The target is the UPF0102 protein Kalk_17355 from Gammaproteobacteria.

Target sequence: MNSTTGKPLTARKQAGNQAEELAKEYLARHGLGFCESNFQCKTGEIDLIMKDGEMLVFVEVRYRAETRHGSPLDTVTPSKQRKLIRTASYFLQQHFGDRWPPCRFDVVGISGELDNQPQVQWVPSAFY

Starting minibinder: MRKRKMSREEIRELLERIYGGEKLSFNEIYDEYYGERNDEESDFIKFRFGNYLKQAEYELSKAAKSGNEEEAEEIIDRYADKIEKLLSQ

Every structure and binding outcome here is a prediction, with no experimental measurement behind it.

## Positions 51 and 52

What happens if we swap N to F at binder position 51 and Y to M at 52? N51 lies against target W100 and C103, hydrogen-bonding to the latter's backbone, while Y52 touches target Y128 and bonds to its backbone.

The predicted loss is large, and the candidate has no reliable placement. Neither new side chain can replace those hydrogen bonds, which may be why.

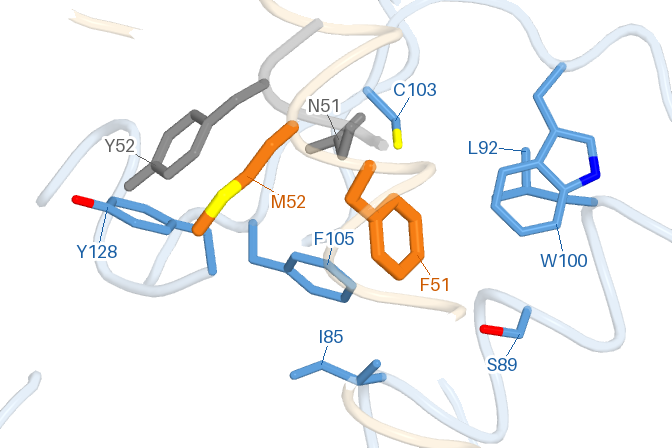
N to F at 51 and Y to M at 52 near target W100, C103 and Y128, with old side chains gray, new ones orange and target residues blue. Each close-up shows one of several predicted models, with close polar atoms joined by dashes; the description keeps to bonds found in a majority of the models.

## Positions 47, 51 and 58

How about F to L at position 47, N to W at 51 and Y to L at 58? Besides N51's contacts, this involves those of F47 with target I85, L92, W100 and Y128, and of Y58 with target E54 and P102.

The modelled interface deteriorates sharply, leaving no trustworthy arrangement. Leucines may underfill the aromatic sites, or tryptophan may crowd position 51.

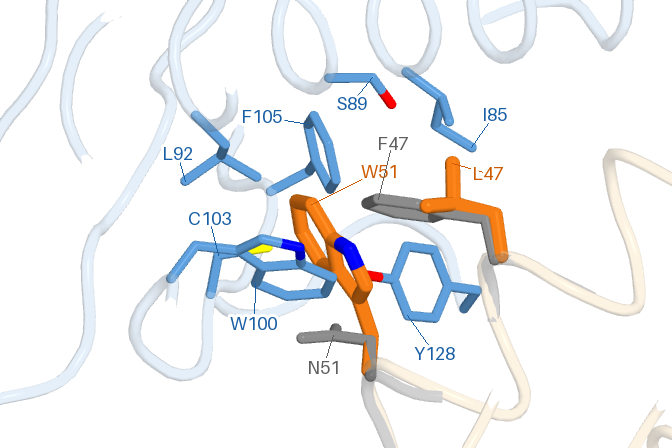
N to W at 51 and F to L at 47, overlaid on the earlier pose near target L92, W100 and C103.

## Position 66

Does S to A at position 66 matter, where the serine has no lasting target contact?

The swap is predicted to be tolerated, without gain, so the starting design remains the running best. Alanine also stays clear of the target.

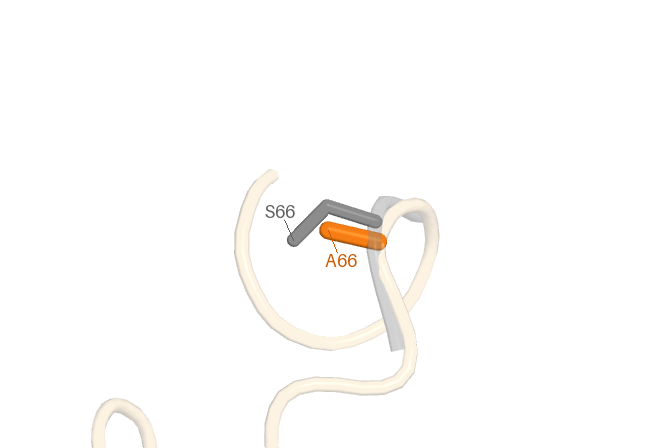
S to A at 66, with no target residue close enough to draw.

## Positions 47, 51 and 54

What follows from F to N at position 47, N to M at 51 and K to I at 54? All three original residues touch target W100, and K54 also reaches target P102.

The combination is predicted to be highly damaging, and docking becomes uncertain. Plausibly, asparagine suits the hydrophobic patch poorly, and methionine gives up N51's backbone bond.

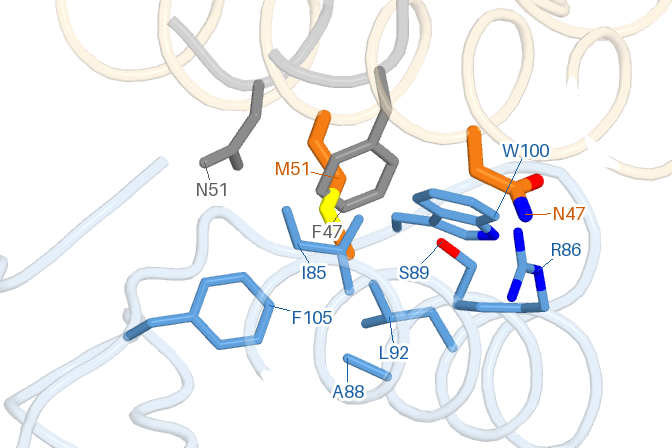
N to M at 51 and F to N at 47 near target I85, L92 and W100.

## Position 40

Binder E40 forms a salt bridge with target R86. What does E to P at position 40 do?

Predicted binding is about level, and the running best stands. Proline makes no steady contact, and binder Y58 leaves target P102. The salt bridge seems dispensable.

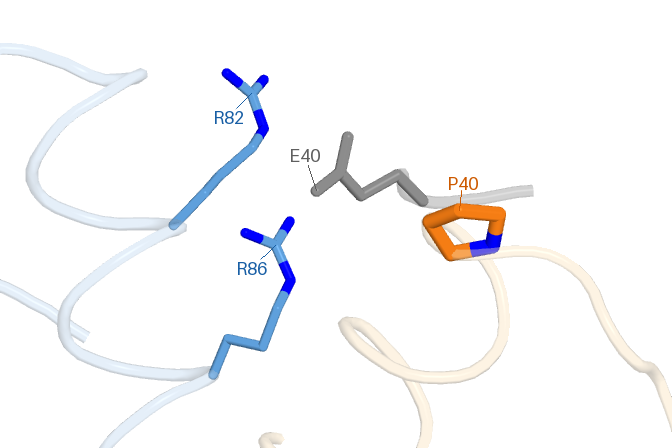
E to P at 40 beside target R82 and R86.

## Position 58

And Y to K at position 58, where the tyrosine rests on target E54 and P102?

This is computed to be strongly unfavorable, with no dependable binding geometry. Lysine might seem a partner for the target's glutamate, but the ring's broad surface probably matters more.

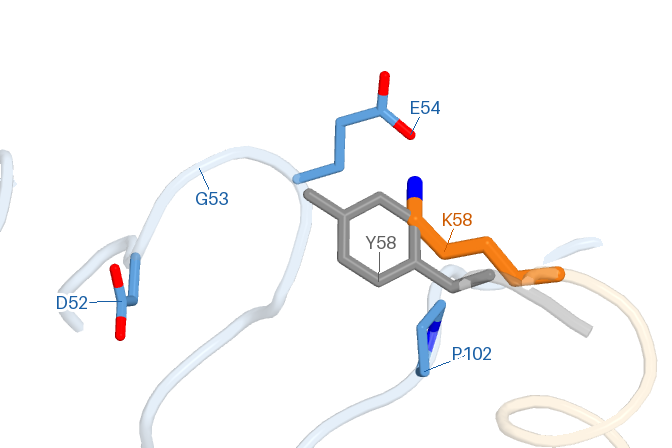
Y to K at 58 near target D52, E54 and P102.

## Positions 55 and 78

What should we expect from Q to V at position 55 with R to K at 78? Q55 hydrogen-bonds to the backbone of target C103, while R78 has no consistent contact.

The modelled interface improves, and both swaps enter the running best. V55 nestles against target M55, P102 and Y128, and K78 has no steady partner. Hydrophobic packing likely outweighs the lost bond, though this candidate cannot separate the swaps.

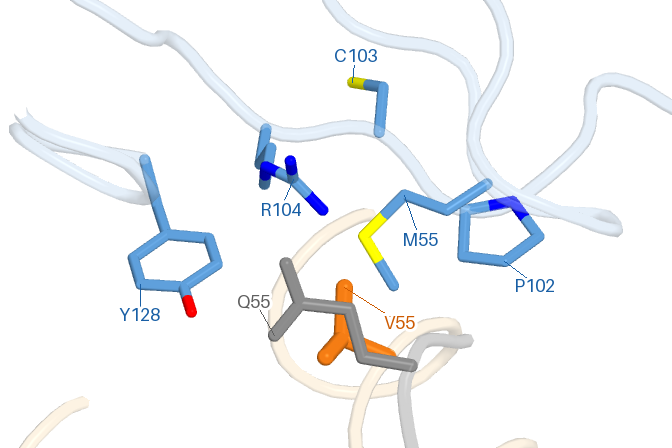
Q to V at 55 among target M55, P102, C103 and Y128.

## Position 58 again

Binder Y58 now touches target E54, M55 and P102. How does Y to H at position 58 fare?

It is predicted to diminish binding. Histidine holds none of those contacts steadily, perhaps because its ring is smaller and more polar.

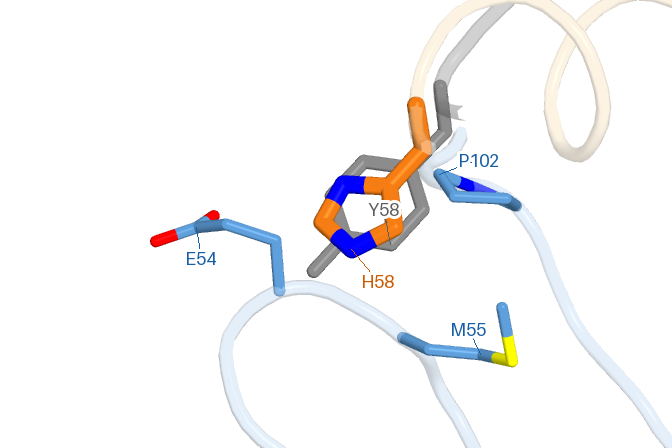
Y to H at 58 near target E54, M55 and P102.

## Positions 41, 47 and 58

What if we combine E to K at position 41, F to Y at 47 and Y to F at 58? E41 pairs with target R82, F47 covers target I85, S89, L92 and W100, and Y58 meets target E54, M55 and P102.

A large predicted loss follows, and the binder cannot be placed with confidence. Charge repulsion, a buried hydroxyl at 47 or a missing one at 58 could each contribute.

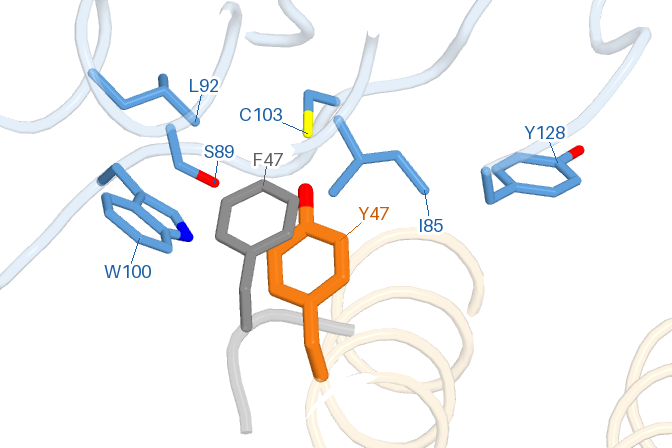
F to Y at 47 among target I85, S89, L92 and W100.

## Position 55

Binder V55 sits against target M55, P102 and Y128. What comes of V to T at position 55?

The swap is predicted to be severely damaging, and no convincing complex emerges. Threonine has nearly valine's shape with a hydroxyl replacing a methyl, so polarity is the likely problem.

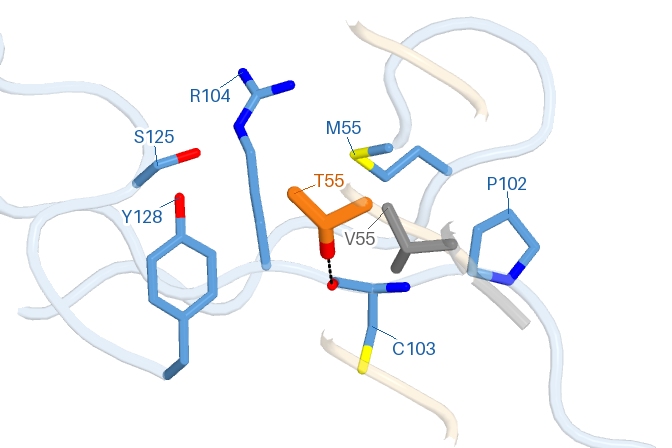
V to T at 55 near target M55, P102 and Y128.

## Position 41

What about E to W at position 41, where the glutamate forms a salt bridge with target R82?

This is computed to be unfavorable. Tryptophan can stack against arginine, but here it finds no lasting contact, so the bridge apparently goes uncompensated.

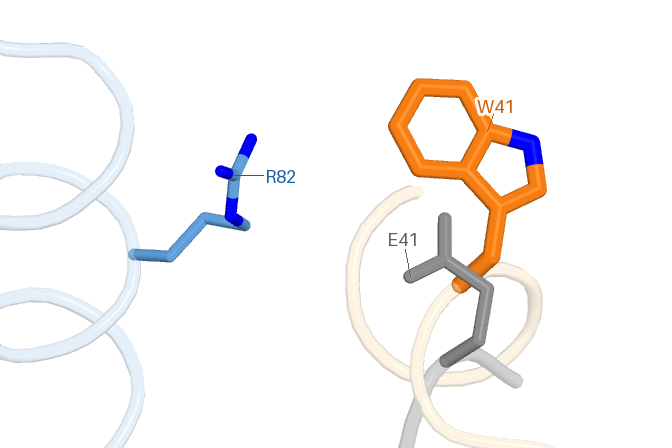
E to W at 41 beside target R82.

## Position 44

Binder F44 leans on target R82 and I85. Which way does F to L at position 44 go?

It brings a predicted gain and joins the running best. L44 keeps those partners and adds target R86, although binder E41 loses its salt bridge. A branched side chain may fit this target helix more closely than a flat ring.

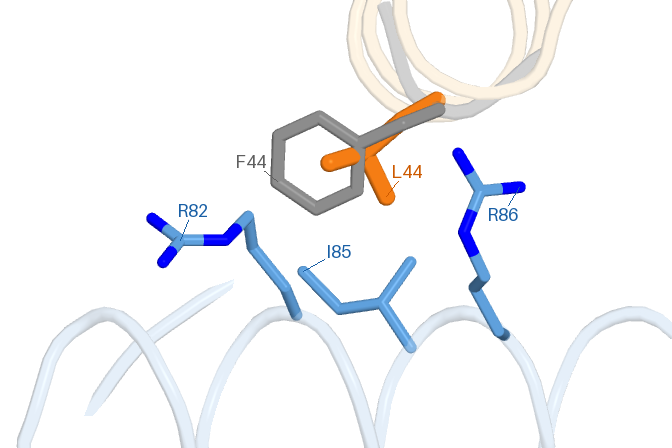
F to L at 44 against target R82, I85 and R86.

## Positions 48, 51 and 79

What do R to F at position 48, N to F at 51 and Y to Q at 79 produce? R48 touches target I85 and bonds to the backbone of target Y128, N51 bonds to target C103, and Y79 only grazes Y128.

The modelled interface deteriorates badly, and the binder's position becomes doubtful. Losing hydrogen bonds to the target backbone is again a plausible cause.

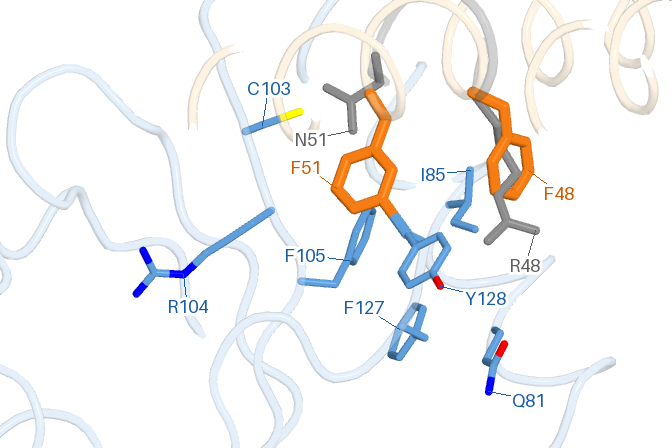
N to F at 51 and R to F at 48 near target I85, C103 and Y128.

## Positions 44 and 47

How do L to A at position 44 and F to L at 47 compare with the running best? L44 contacts target R82, I85 and R86, and F47 spans target I85, S89, L92 and W100.

The pair is predicted to diminish binding greatly, with no credible docking. Shrinking both side chains probably leaves too little hydrophobic surface against the target helix.

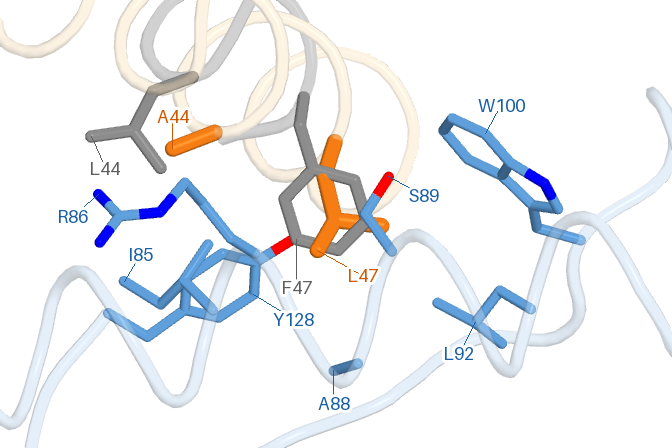
F to L at 47 and L to A at 44 near target I85, R86, L92 and W100.

## Position 50

Binder G50 scarcely reaches target W100. What changes with G to V at position 50?

The swap is predicted to be advantageous and is carried forward. V50 presses against W100, and binder R48 gains a hydrogen bond to target Q81. Valine likely fills space beside the indole ring that glycine leaves empty.

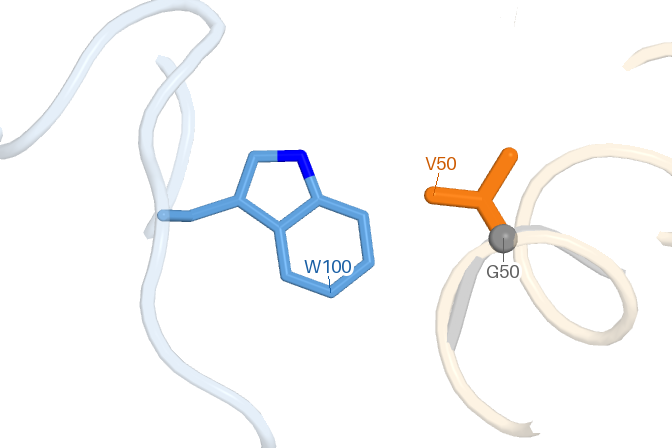
G to V at 50 beside target W100.

## Positions 27, 52 and 82

Where do N to A at position 27, Y to L at 52 and K to I at 82 take us? N27 has no stable target contact, Y52 now touches target Y128 without a hydrogen bond, and K82 just brushes that residue.

Together they are predicted to boost binding, making a new running best. L52 and I82 both lie against Y128, while A27 remains unengaged. Binder R48, V55 and Y58 lose contact with target Q81, Y128 and P102, respectively. A more hydrophobic setting for Y128 may explain the gain, but no single swap can be credited.

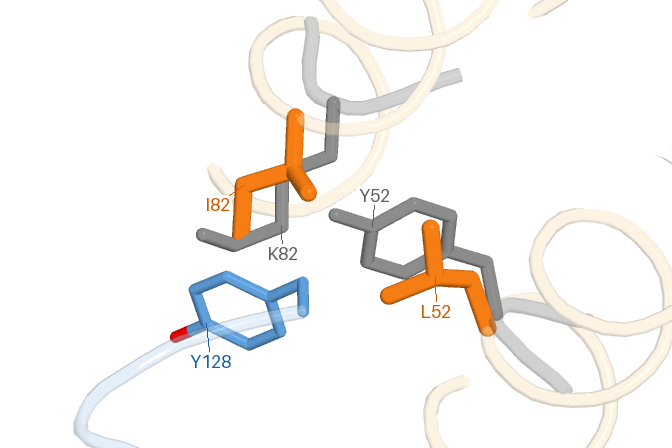
Y to L at 52 and K to I at 82 around target Y128.

## Position 48

What is the effect of R to Y at position 48, where arginine touches target I85 and bonds to the backbone of target Y128?

It is computed to be very unfavorable. Yet Y48 retains both interactions and adds packing against Y128, while binder F47 gains target F105. The contacts do not explain this result.

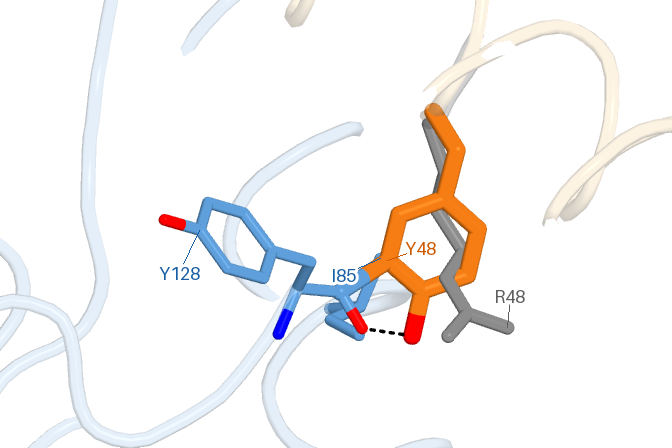
R to Y at 48 near target I85 and Y128.

## Position 78

Binder K78 now makes glancing contact with target Y128. Does K to A at position 78 make a difference?

The result is a predicted loss. A78 has no steady contact, although binder Y58 regains target P102 and bonds to the backbone of target E54. Lysine's length or charge may help in ways these contacts miss.

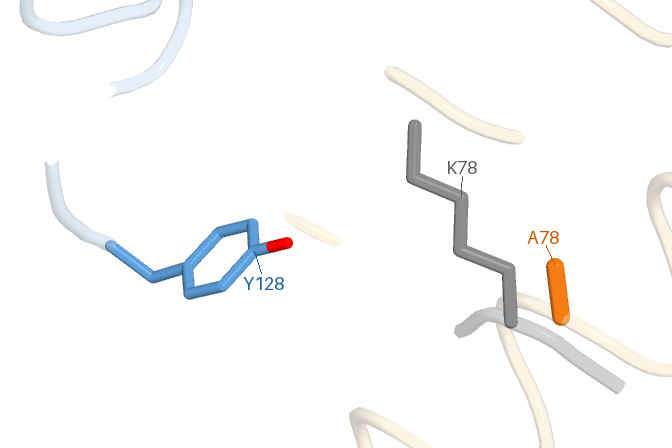
K to A at 78 near target Y128.

## Positions 25, 26 and 55

What about S to D at position 25, F to Y at 26 and V to Q at 55? Of the originals, only V55 consistently meets the target, at M55 and P102.

This candidate is predicted to be damaging. D25 and Y26 form no lasting contacts, while Q55 touches target M55 and restores the bond to target C103 but misses P102. That fits a preference for valine, though the other swaps may contribute.

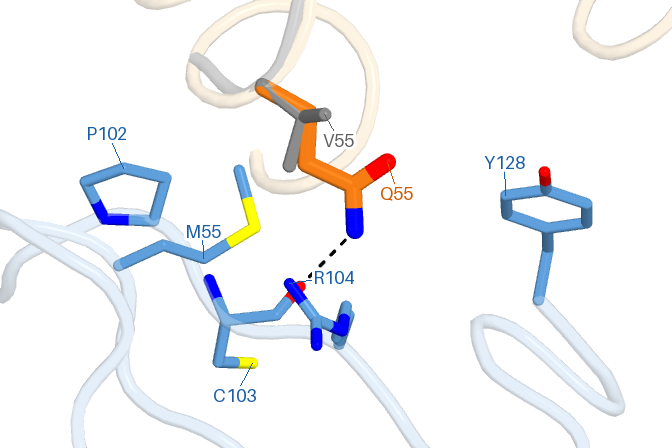
V to Q at 55 among target M55, P102 and C103.

## What the target wants

The best design overall is: MRKRKMSREEIRELLERIYGGEKLSFAEIYDEYYGERNDEESDLIKFRFVNLLKVAEYELSKAAKSGNEEEAEEIIDKYADIIEKLLSQ

It carries A27, L44, V50, L52, V55, K78 and I82, and shows a large predicted gain over the start, with a confidently modelled interface.

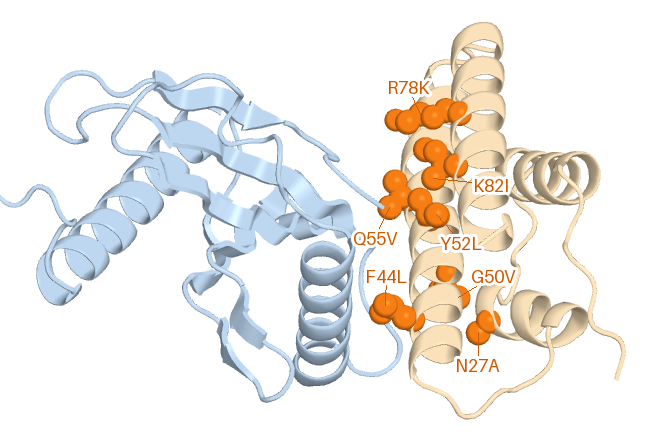
The final complex, with the target pale blue, the binder pale orange and side chains that differ from the start as orange spheres.

The predictions favor an interface carried by the binder's third helix, with aliphatic side chains at several sites: leucine at 44 against target R82, I85 and R86, valine at 50 on target W100, and valine at 55 against target M55 and P102. L52 and the fourth helix's I82 meet target Y128, and are supported only as part of a combined change.

They also favor keeping tyrosine at 58, arginine at 48, and lysine over alanine at 78. F47 on the hydrophobic patch, N51 bonded to target C103, and K54 against target W100 and P102 appear worth preserving, though each is only ever swapped alongside other residues.

The swaps to avoid, by these predictions, are threonine at 55, lysine or histidine at 58, tyrosine at 48, tryptophan at 41 and probably large hydrophobic residues at 51. Hydrophobic side chains seem to help where they fit closely and leave intact the bonds from binder R48 and N51 to the target backbone.